Client: The target is calcium-binding protein SPEC 2D from Strongylocentrotus purpuratus.

Target sequence: MAANLLFSEDQIKEYKTKFDAFDRNNDGNFPTMFLGNAMKSVGHVLTAAELENSRRVRKGTTTFPQFLAMILDKKCRKVFKAMDKDDKDKLLSADEVRQAMLSFDRQITEDKIKEMIEKADFPNDGKCSLEEFVKMVMNFC

Starting minibinder: SWSSIAIAAIAAIERLPREDAEELSREARERAGRADDDRERYYYYLLEVYLVYKLDRLEEEERRRS

Computed backbone of the complex, before any changes:
């Protein structure tokens, strides 16, 4: 079964279980004041700046898709930063993208990675921004 | 196929203004909710997650300009 590079079905189930523990009223959301603890429960520690930004964007509550979007952001930023050897341009070369994609998935082949990079057709002289990277990994099937 | 549809939707999302992205996010959630096929439901759910991510980035970008 081809899986998304970021979220397997099992991971989504685990994340939902953690989310539900904070969604006390079973409304499909939890108070955003708990976001730091909720993210920590799934292995991600938010900075003070990230928490402040989330309070402004979420307007008091966090839904499950919003929770997953934050996990997506943290996972992608972590991998992107680890591969970006020249942090000044905030872009990954094609080879760095290849290495990043290998770091996510246990089943993706070099040929599939090559195909995905070719289809992406990165506009910055073949280099990949964080947003383009996120789009590419979410489009994996 | 659904995967071709999802790919086209993700590519088009990059160009959408905020209001259209918000509407598409609600539609993706609704389609995931009524999908009978687990593969279809999973992919609409991931599309919703990506749209929420994109909206967060647009919001952050707009604040930096003000």
């Amino acid at each position: 079964m081809a899986a998304n590079l970021l979220f397997s079905e099992d991971q989504i189930k685990e994340y939902k279980t953690k989310f539900d523990a904070f969604d006390r009223n079973n409304d499909g959301n939890f108070p955003t004041m708990f976001l730091g603890n909720a993210m920590k429960s799934v292995g991600h520690v938010l900075t003070a700046a990230e928490l402040e930004n989330s309070r402004r964007v979420r307007k008091g509550t966090t839904t499950f898709p919003q929770f997953l979007a934050m996990i997506l952001d943290k996972k992608c930023r972590k991998v992107f930063k680890a591969m970006d050897k020249d942090d000044k341009d905030k872009l990954l070369s094609a080879d760095e993208v290849r290495q990043a994609m290998l770091s996510f998935d246990r089943q993706i082949t070099e040929d599939k990675i090559k195909e995905m990079i070719e289809k992406a057709d990165f506009p910055n002289d073949g280099k990949c921004s964080l947003e383009e990277f996120v789009k590419m990994v979410m489009n994996f099937c | 196929s659904w995967s071709s549809i999802a790919i086209a939707a993700i590519a088009a999302i990059e160009r959408l203004p905020r209001e259209d992205a918000e509407e598409l996010s609600r539609e993706a959630r609704e389609r995931a909710g009524r999908a009978d096929d687990d593969r279809e439901r999973y992919y609409y759910y991931l599309l919703e997650v990506y749209l929420v991510y994109k909206l967060d980035r647009l919001e952050e970008e707009e604040r930096r300009r003000s």

Consultant: Every structure and effect on binding described here is computed, not measured.

Client: Will the target be bound less tightly after the binder replacements I7W, R29A, Y45H and L46F?

Consultant: Yes, less tightly, by prediction. Neither design has a reliable placement on the target, so contacts cannot explain why. The start remains the reference, meaning the best design so far, on which each mutant is built.

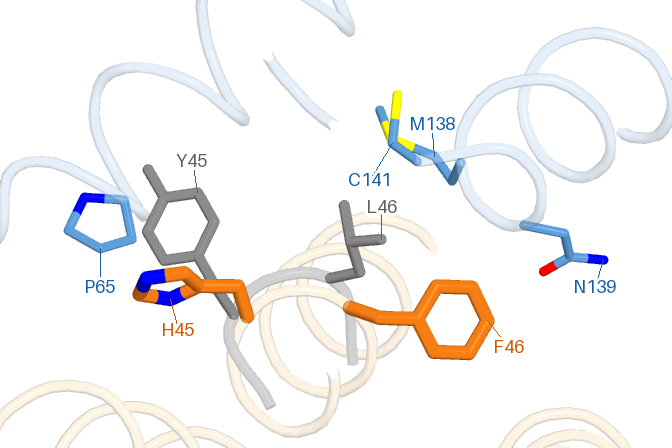
L46F and Y45H near target Pro65, Met138 and Asn139, with old side chains gray, new ones orange and target residues blue. These views use one predicted model apiece and draw its polar contacts as dashes; some don't hold up in repeat predictions, and the text doesn't count them.

Client: Does binding go down with I7L, Y42D, Y50A and R57N?

Consultant: Yes, predicted binding goes down. The binder's third helix loses two aromatic rings and a positive charge, but with the pose still uncertain, no replacement can be singled out.

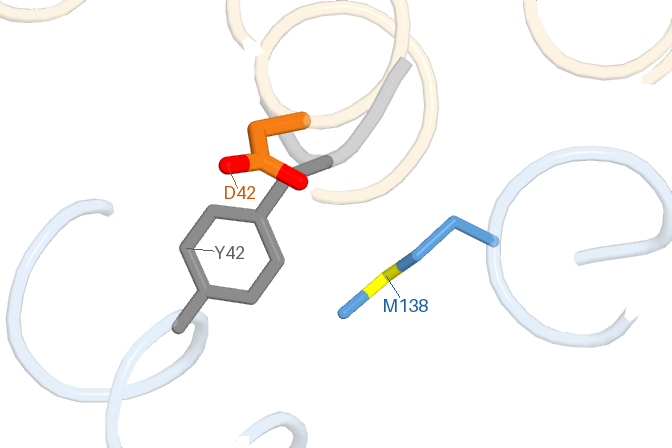
Y42D with target Met138.

Client: Is E48V predicted to strengthen or weaken binding?

Consultant: To weaken it. Valine suits helices less well than glutamate, which may matter, though there are no dependable contacts to consult.

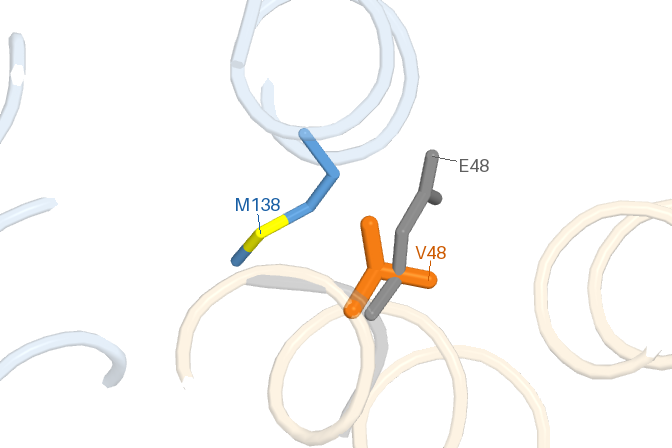
E48V with target Met138.

Client: I'm considering ordering R57D. Does it bind better or worse than the reference?

Consultant: Worse, as modelled. It reverses a charge on the third helix, but the placement stays unresolved, and so does the cause.

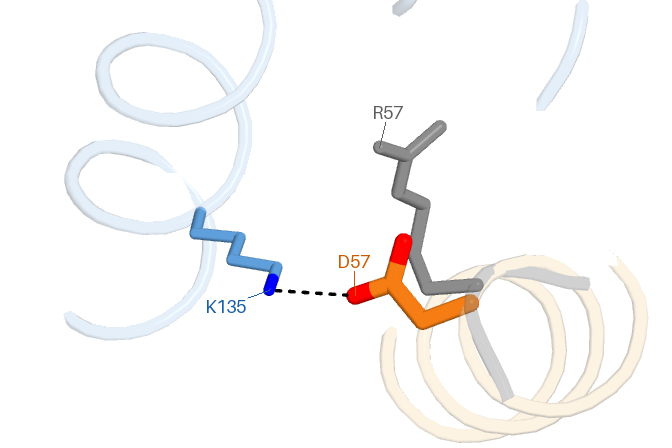
R57D with target Lys135.

Client: Will the target be held less tightly after Y42N and Y45W?

Consultant: No, the prediction is tighter binding, and a credible pose appears. Binder Trp45 rests against target Ile12 and Phe64, while binder Asn42 just grazes that isoleucine. The broad indole plausibly anchors the helix on this hydrophobic patch, although the two effects cannot be separated. This mutant becomes the reference.

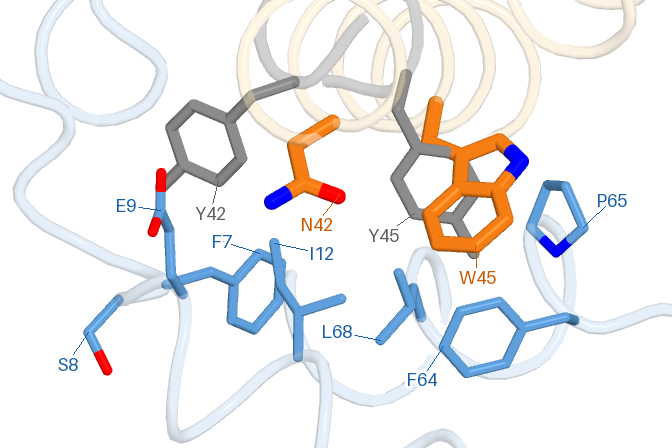
Y42N and Y45W among target Phe7, Ile12, Phe64 and Pro65.

Client: Does binding fall with W45K and E48N?

Consultant: Yes, predicted binding falls sharply, and the pose becomes uncertain. In the reference, binder Trp45 covers target Ile12 and Phe64, and binder Glu48 leans on target Pro65. A charged, flexible lysine is probably a poor substitute for the ring, but E48N may contribute too.

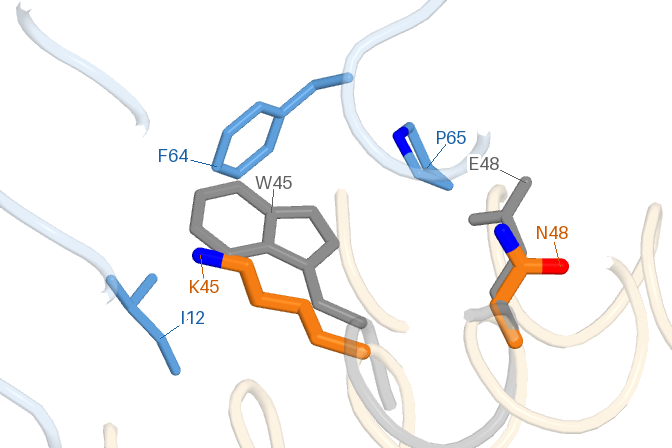
W45K and E48N with target Ile12, Phe64 and Pro65.

Client: Should R39K with N42Y strengthen or weaken binding?

Consultant: The pair is predicted to weaken it. Binder Arg39 and Asn42 only brush target Met1 and Ile12, respectively, yet the mutant has no trustworthy placement. Restoring the bulkier tyrosine may be unfavorable, but these light contacts settle little.

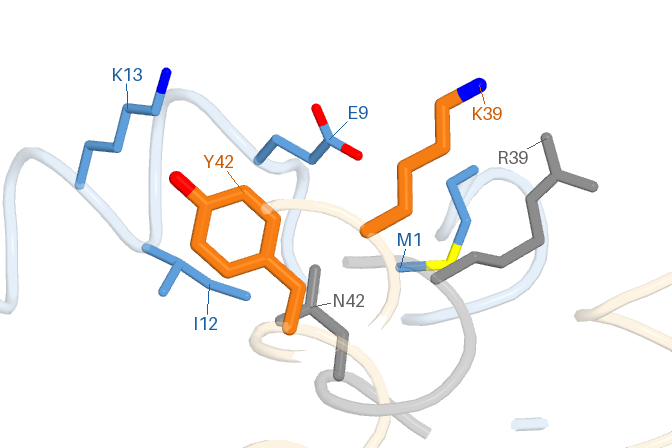
N42Y and R39K with target Met1, Glu9, Ile12 and Lys13.

Client: Would E48V bind better or worse if ordered on the current reference?

Consultant: Far worse, by prediction. Binder Glu48 lies against target Pro65, and with valine the pose is no longer reliable. A short, branched side chain may lack the reach or destabilize the helix; the latter would also fit its effect on the starting design.

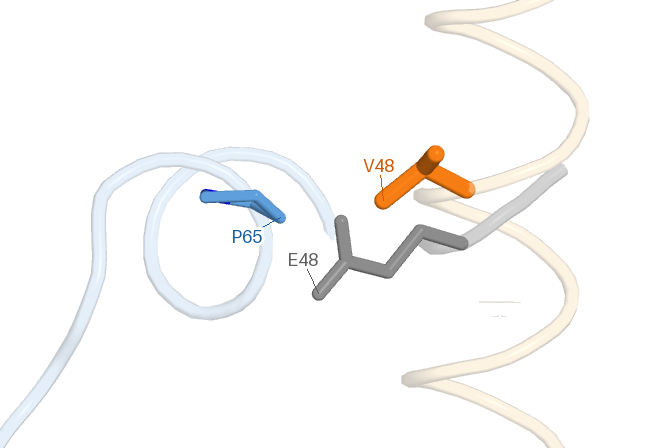
E48V beside target Pro65.

Client: Will L46Y and R57Y loosen the hold on the target?

Consultant: Yes, the modelled hold is much looser, with no clear pose. In the reference, binder Leu46 nestles against target Phe7 and Ile12, and binder Arg57 forms a salt bridge with target Asp73, despite target Arg77 nearby. Crowding a greasy site with a hydroxyl-bearing ring and removing a charge pair could both hurt.

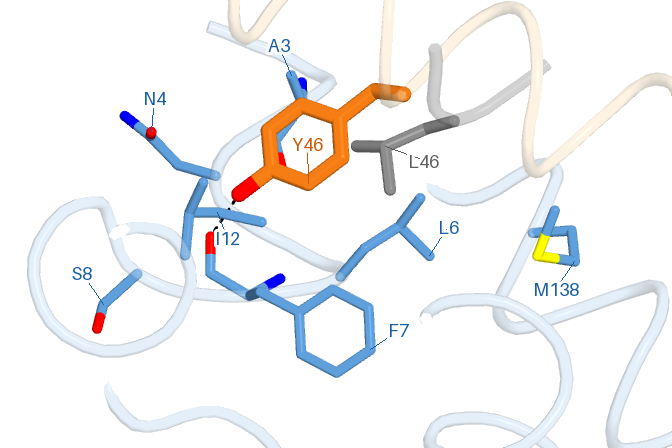
L46Y among target Phe7, Ile12 and Met138.

Client: Does binding go down after E14K and E59K?

Consultant: Yes, it is expected to, and the placement turns doubtful. Binder Glu14 pairs with target Lys135, while binder Glu59 hardly reaches target Val57. Putting lysine opposite lysine suggests repulsion, though that replacement is not isolated.

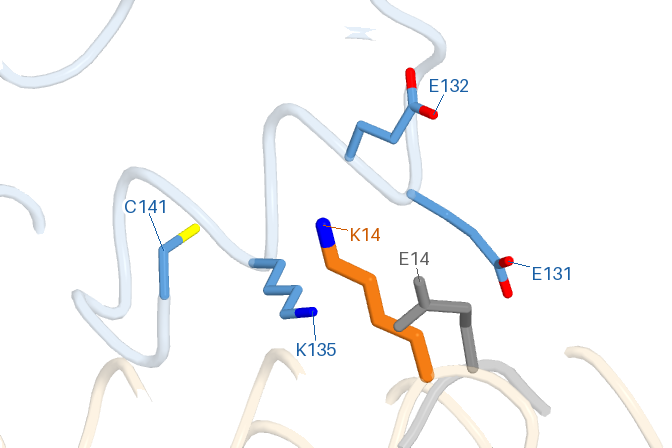
E14K with target Glu131, Glu132 and Lys135.

Client: Is V49Y predicted to strengthen or weaken binding?

Consultant: To weaken it greatly. Binder Val49 fits among target Pro65, Leu68 and Ala69, whereas the mutant finds no convincing pose. The likely reading is that this site accepts a compact hydrophobic group and has no room for tyrosine.

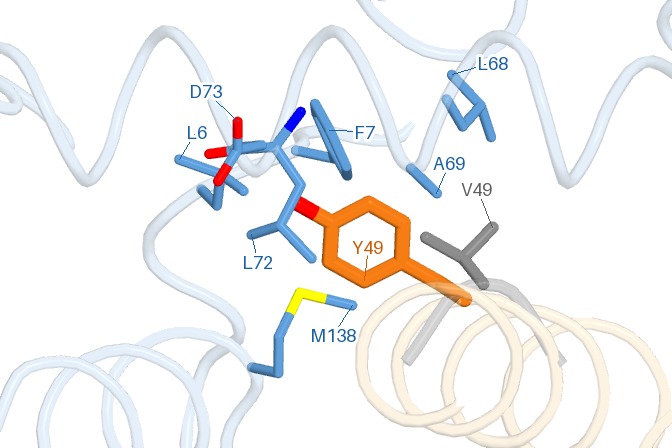
V49Y with target Leu68, Ala69, Leu72 and Met138.

Client: If I order Y53W, should I expect better or worse binding?

Consultant: Better; predicted binding improves. Binder Tyr53 contacts target Leu72, Asp73 and Val134. Tryptophan keeps those, adds target Leu130 and Glu131, and hydrogen-bonds to Asp73. A larger ring with an NH donor seems to suit this hydrophobic patch with acidic edges. That apparently outweighs losing the salt bridge from binder Glu14 to target Lys135 and the contact of binder Tyr50 with target Met138. This is the new reference.

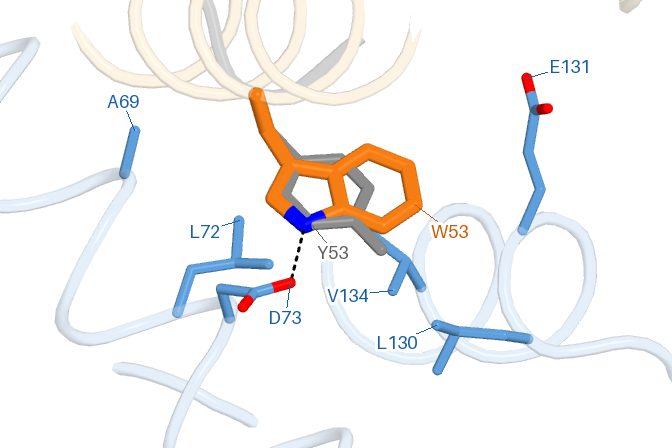
Y53W among target Leu72, Asp73, Leu130, Glu131 and Val134.

Client: Will the target be bound less tightly after W2D, I7L, E14S and A28L?

Consultant: No, far more tightly, according to the prediction. Binder Ser14 sits against target Lys135, where the glutamate only skimmed target Glu131. Binder positions 2, 7 and 28 make no lasting target contact before or after. Elsewhere, binder Ile10, Asn42 and Trp45 gain packing with target Lys135, Ile12 and Pro65, respectively, while binder Tyr50 leaves target Phe140. The binder may be settling differently, but no single replacement earns the credit. All four enter the reference.

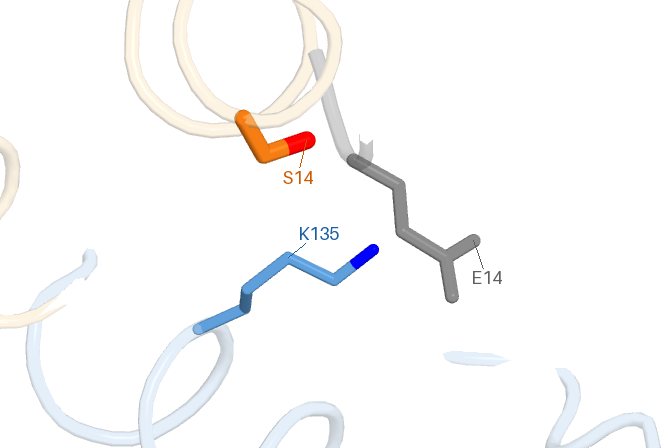
E14S beside target Lys135.

Client: Does binding drop with D20E and A21L?

Consultant: No, computed binding stays about level. Both positions lie on the binder's second helix and engage the target in neither version. Binder Ala6 gains contact with target Phe140 and binder Arg57 pairs with target Asp73, while binder Ser14 loses target Lys135. The reference stands.

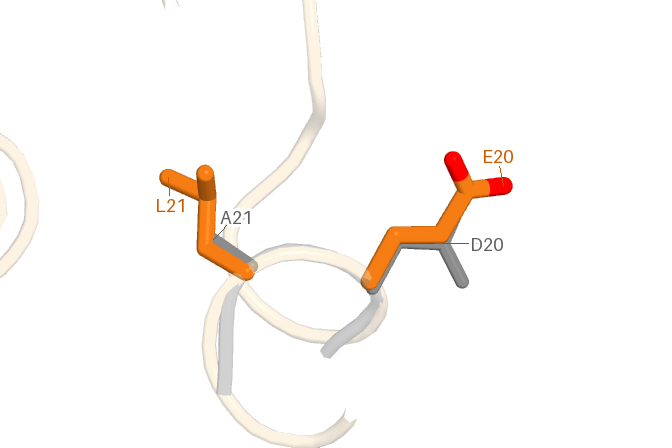
D20E and A21L, with no target residue close enough to draw.

Client: Do A8E, N42Y, K54H and R63A together strengthen or weaken binding?

Consultant: They are predicted to weaken it. Binder His54 loses the lysine's packing and salt bridge with target Glu131. Binder Ala63 gives up a hydrogen bond to target Asn53 and most contact with target Arg56, although it also removes a like-charge encounter there. Binder Ser14 parts from target Lys135, and binder position 8 stays off the interface. These losses probably outweigh binder Tyr42 reaching beyond target Ile12 to Glu9 and Lys13, and binder Leu7 meeting target Asn139.

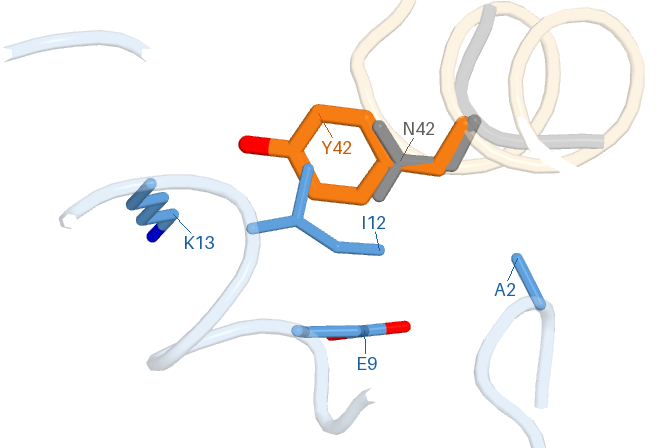
N42Y with target Ala2, Glu9, Ile12 and Lys13.

Client: I'm weighing an order for A6K. Is it better or worse than the reference?

Consultant: Neither; predicted binding is about the same, so it is not kept. Binder Ala6 has no steady partner, whereas lysine hydrogen-bonds to the backbone of target Met138 and Cys141 and lies against Asn139. Binder Tyr50 gains target Met138, but binder Ser14 loses target Lys135. The new bonds may only repay the cost of immobilizing lysine and stripping away its water.

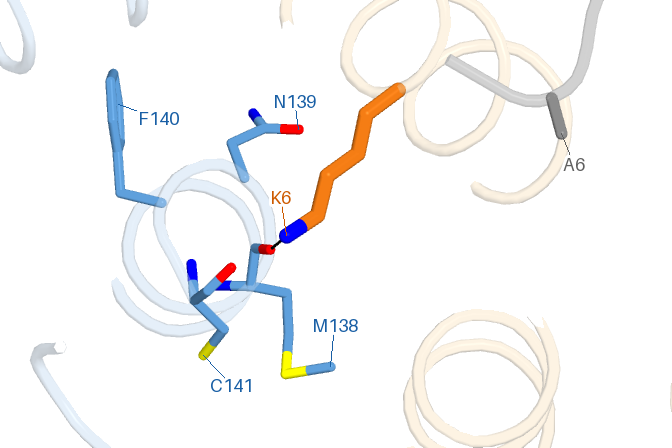
A6K with target Met138, Asn139, Phe140 and Cys141.

Client: Will binding be less tight after R39A and L46M?

Consultant: No, about equally tight, as modelled. Binder Ala39 loses the arginine's salt bridge with target Glu9 and most contact with target Met1 and Ala2. Binder Met46 keeps leucine's contacts with target Phe7, Ile12 and Phe140 and adds Met138. The effects may cancel, or both may be small. The reference is unchanged.

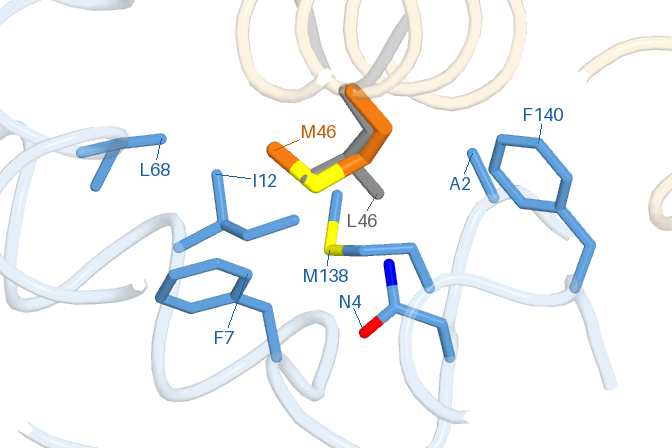
L46M among target Phe7, Ile12, Met138 and Phe140.

Client: Which design is best overall?

Consultant: The one carrying W2D, I7L, E14S, A28L, Y42N, Y45W and Y53W. Its predicted binding is far better than the start's, and its interface is confidently modelled.

Final sequence: SDSSIALAAIAAISRLPREDAEELSRELRERAGRADDDRERNYYWLLEVYLVWKLDRLEEEERRRS

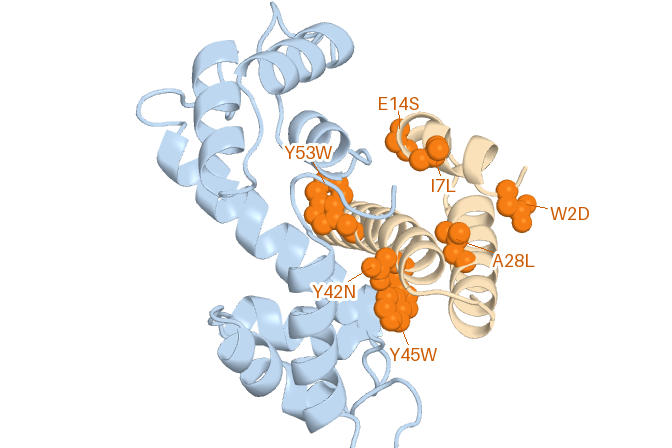
The whole final complex, with the target pale blue, the binder pale orange and side chains that differ from the start as orange spheres.

Client: What does this target want from a binder?

Consultant: The predictions favor a hydrophobic face on the binder's third helix, with each side chain sized to its site. Tryptophan at 53, against target Leu72, Asp73 and Val134, and compact valine at 49, against target Pro65, Leu68 and Ala69, both have support from single replacements. So does glutamate over valine at 48, beside target Pro65.

Grouped replacements suggest tryptophan at 45 for target Ile12 and Phe64, the modest asparagine at 42, and leucine or methionine at 46 for target Phe7 and Phe140. Around that core, they favor binder Ser14 by target Lys135, binder Lys54 paired with target Glu131, and binder Arg63 reaching target Asn53.

The predictions argue against tyrosine at binder position 49 and valine at 48 and, less directly, against lysine at 14 or 45 and tyrosine at 42, 46 or 57. Extra contacts at the rim, like those of binder Lys6, need not improve predicted binding.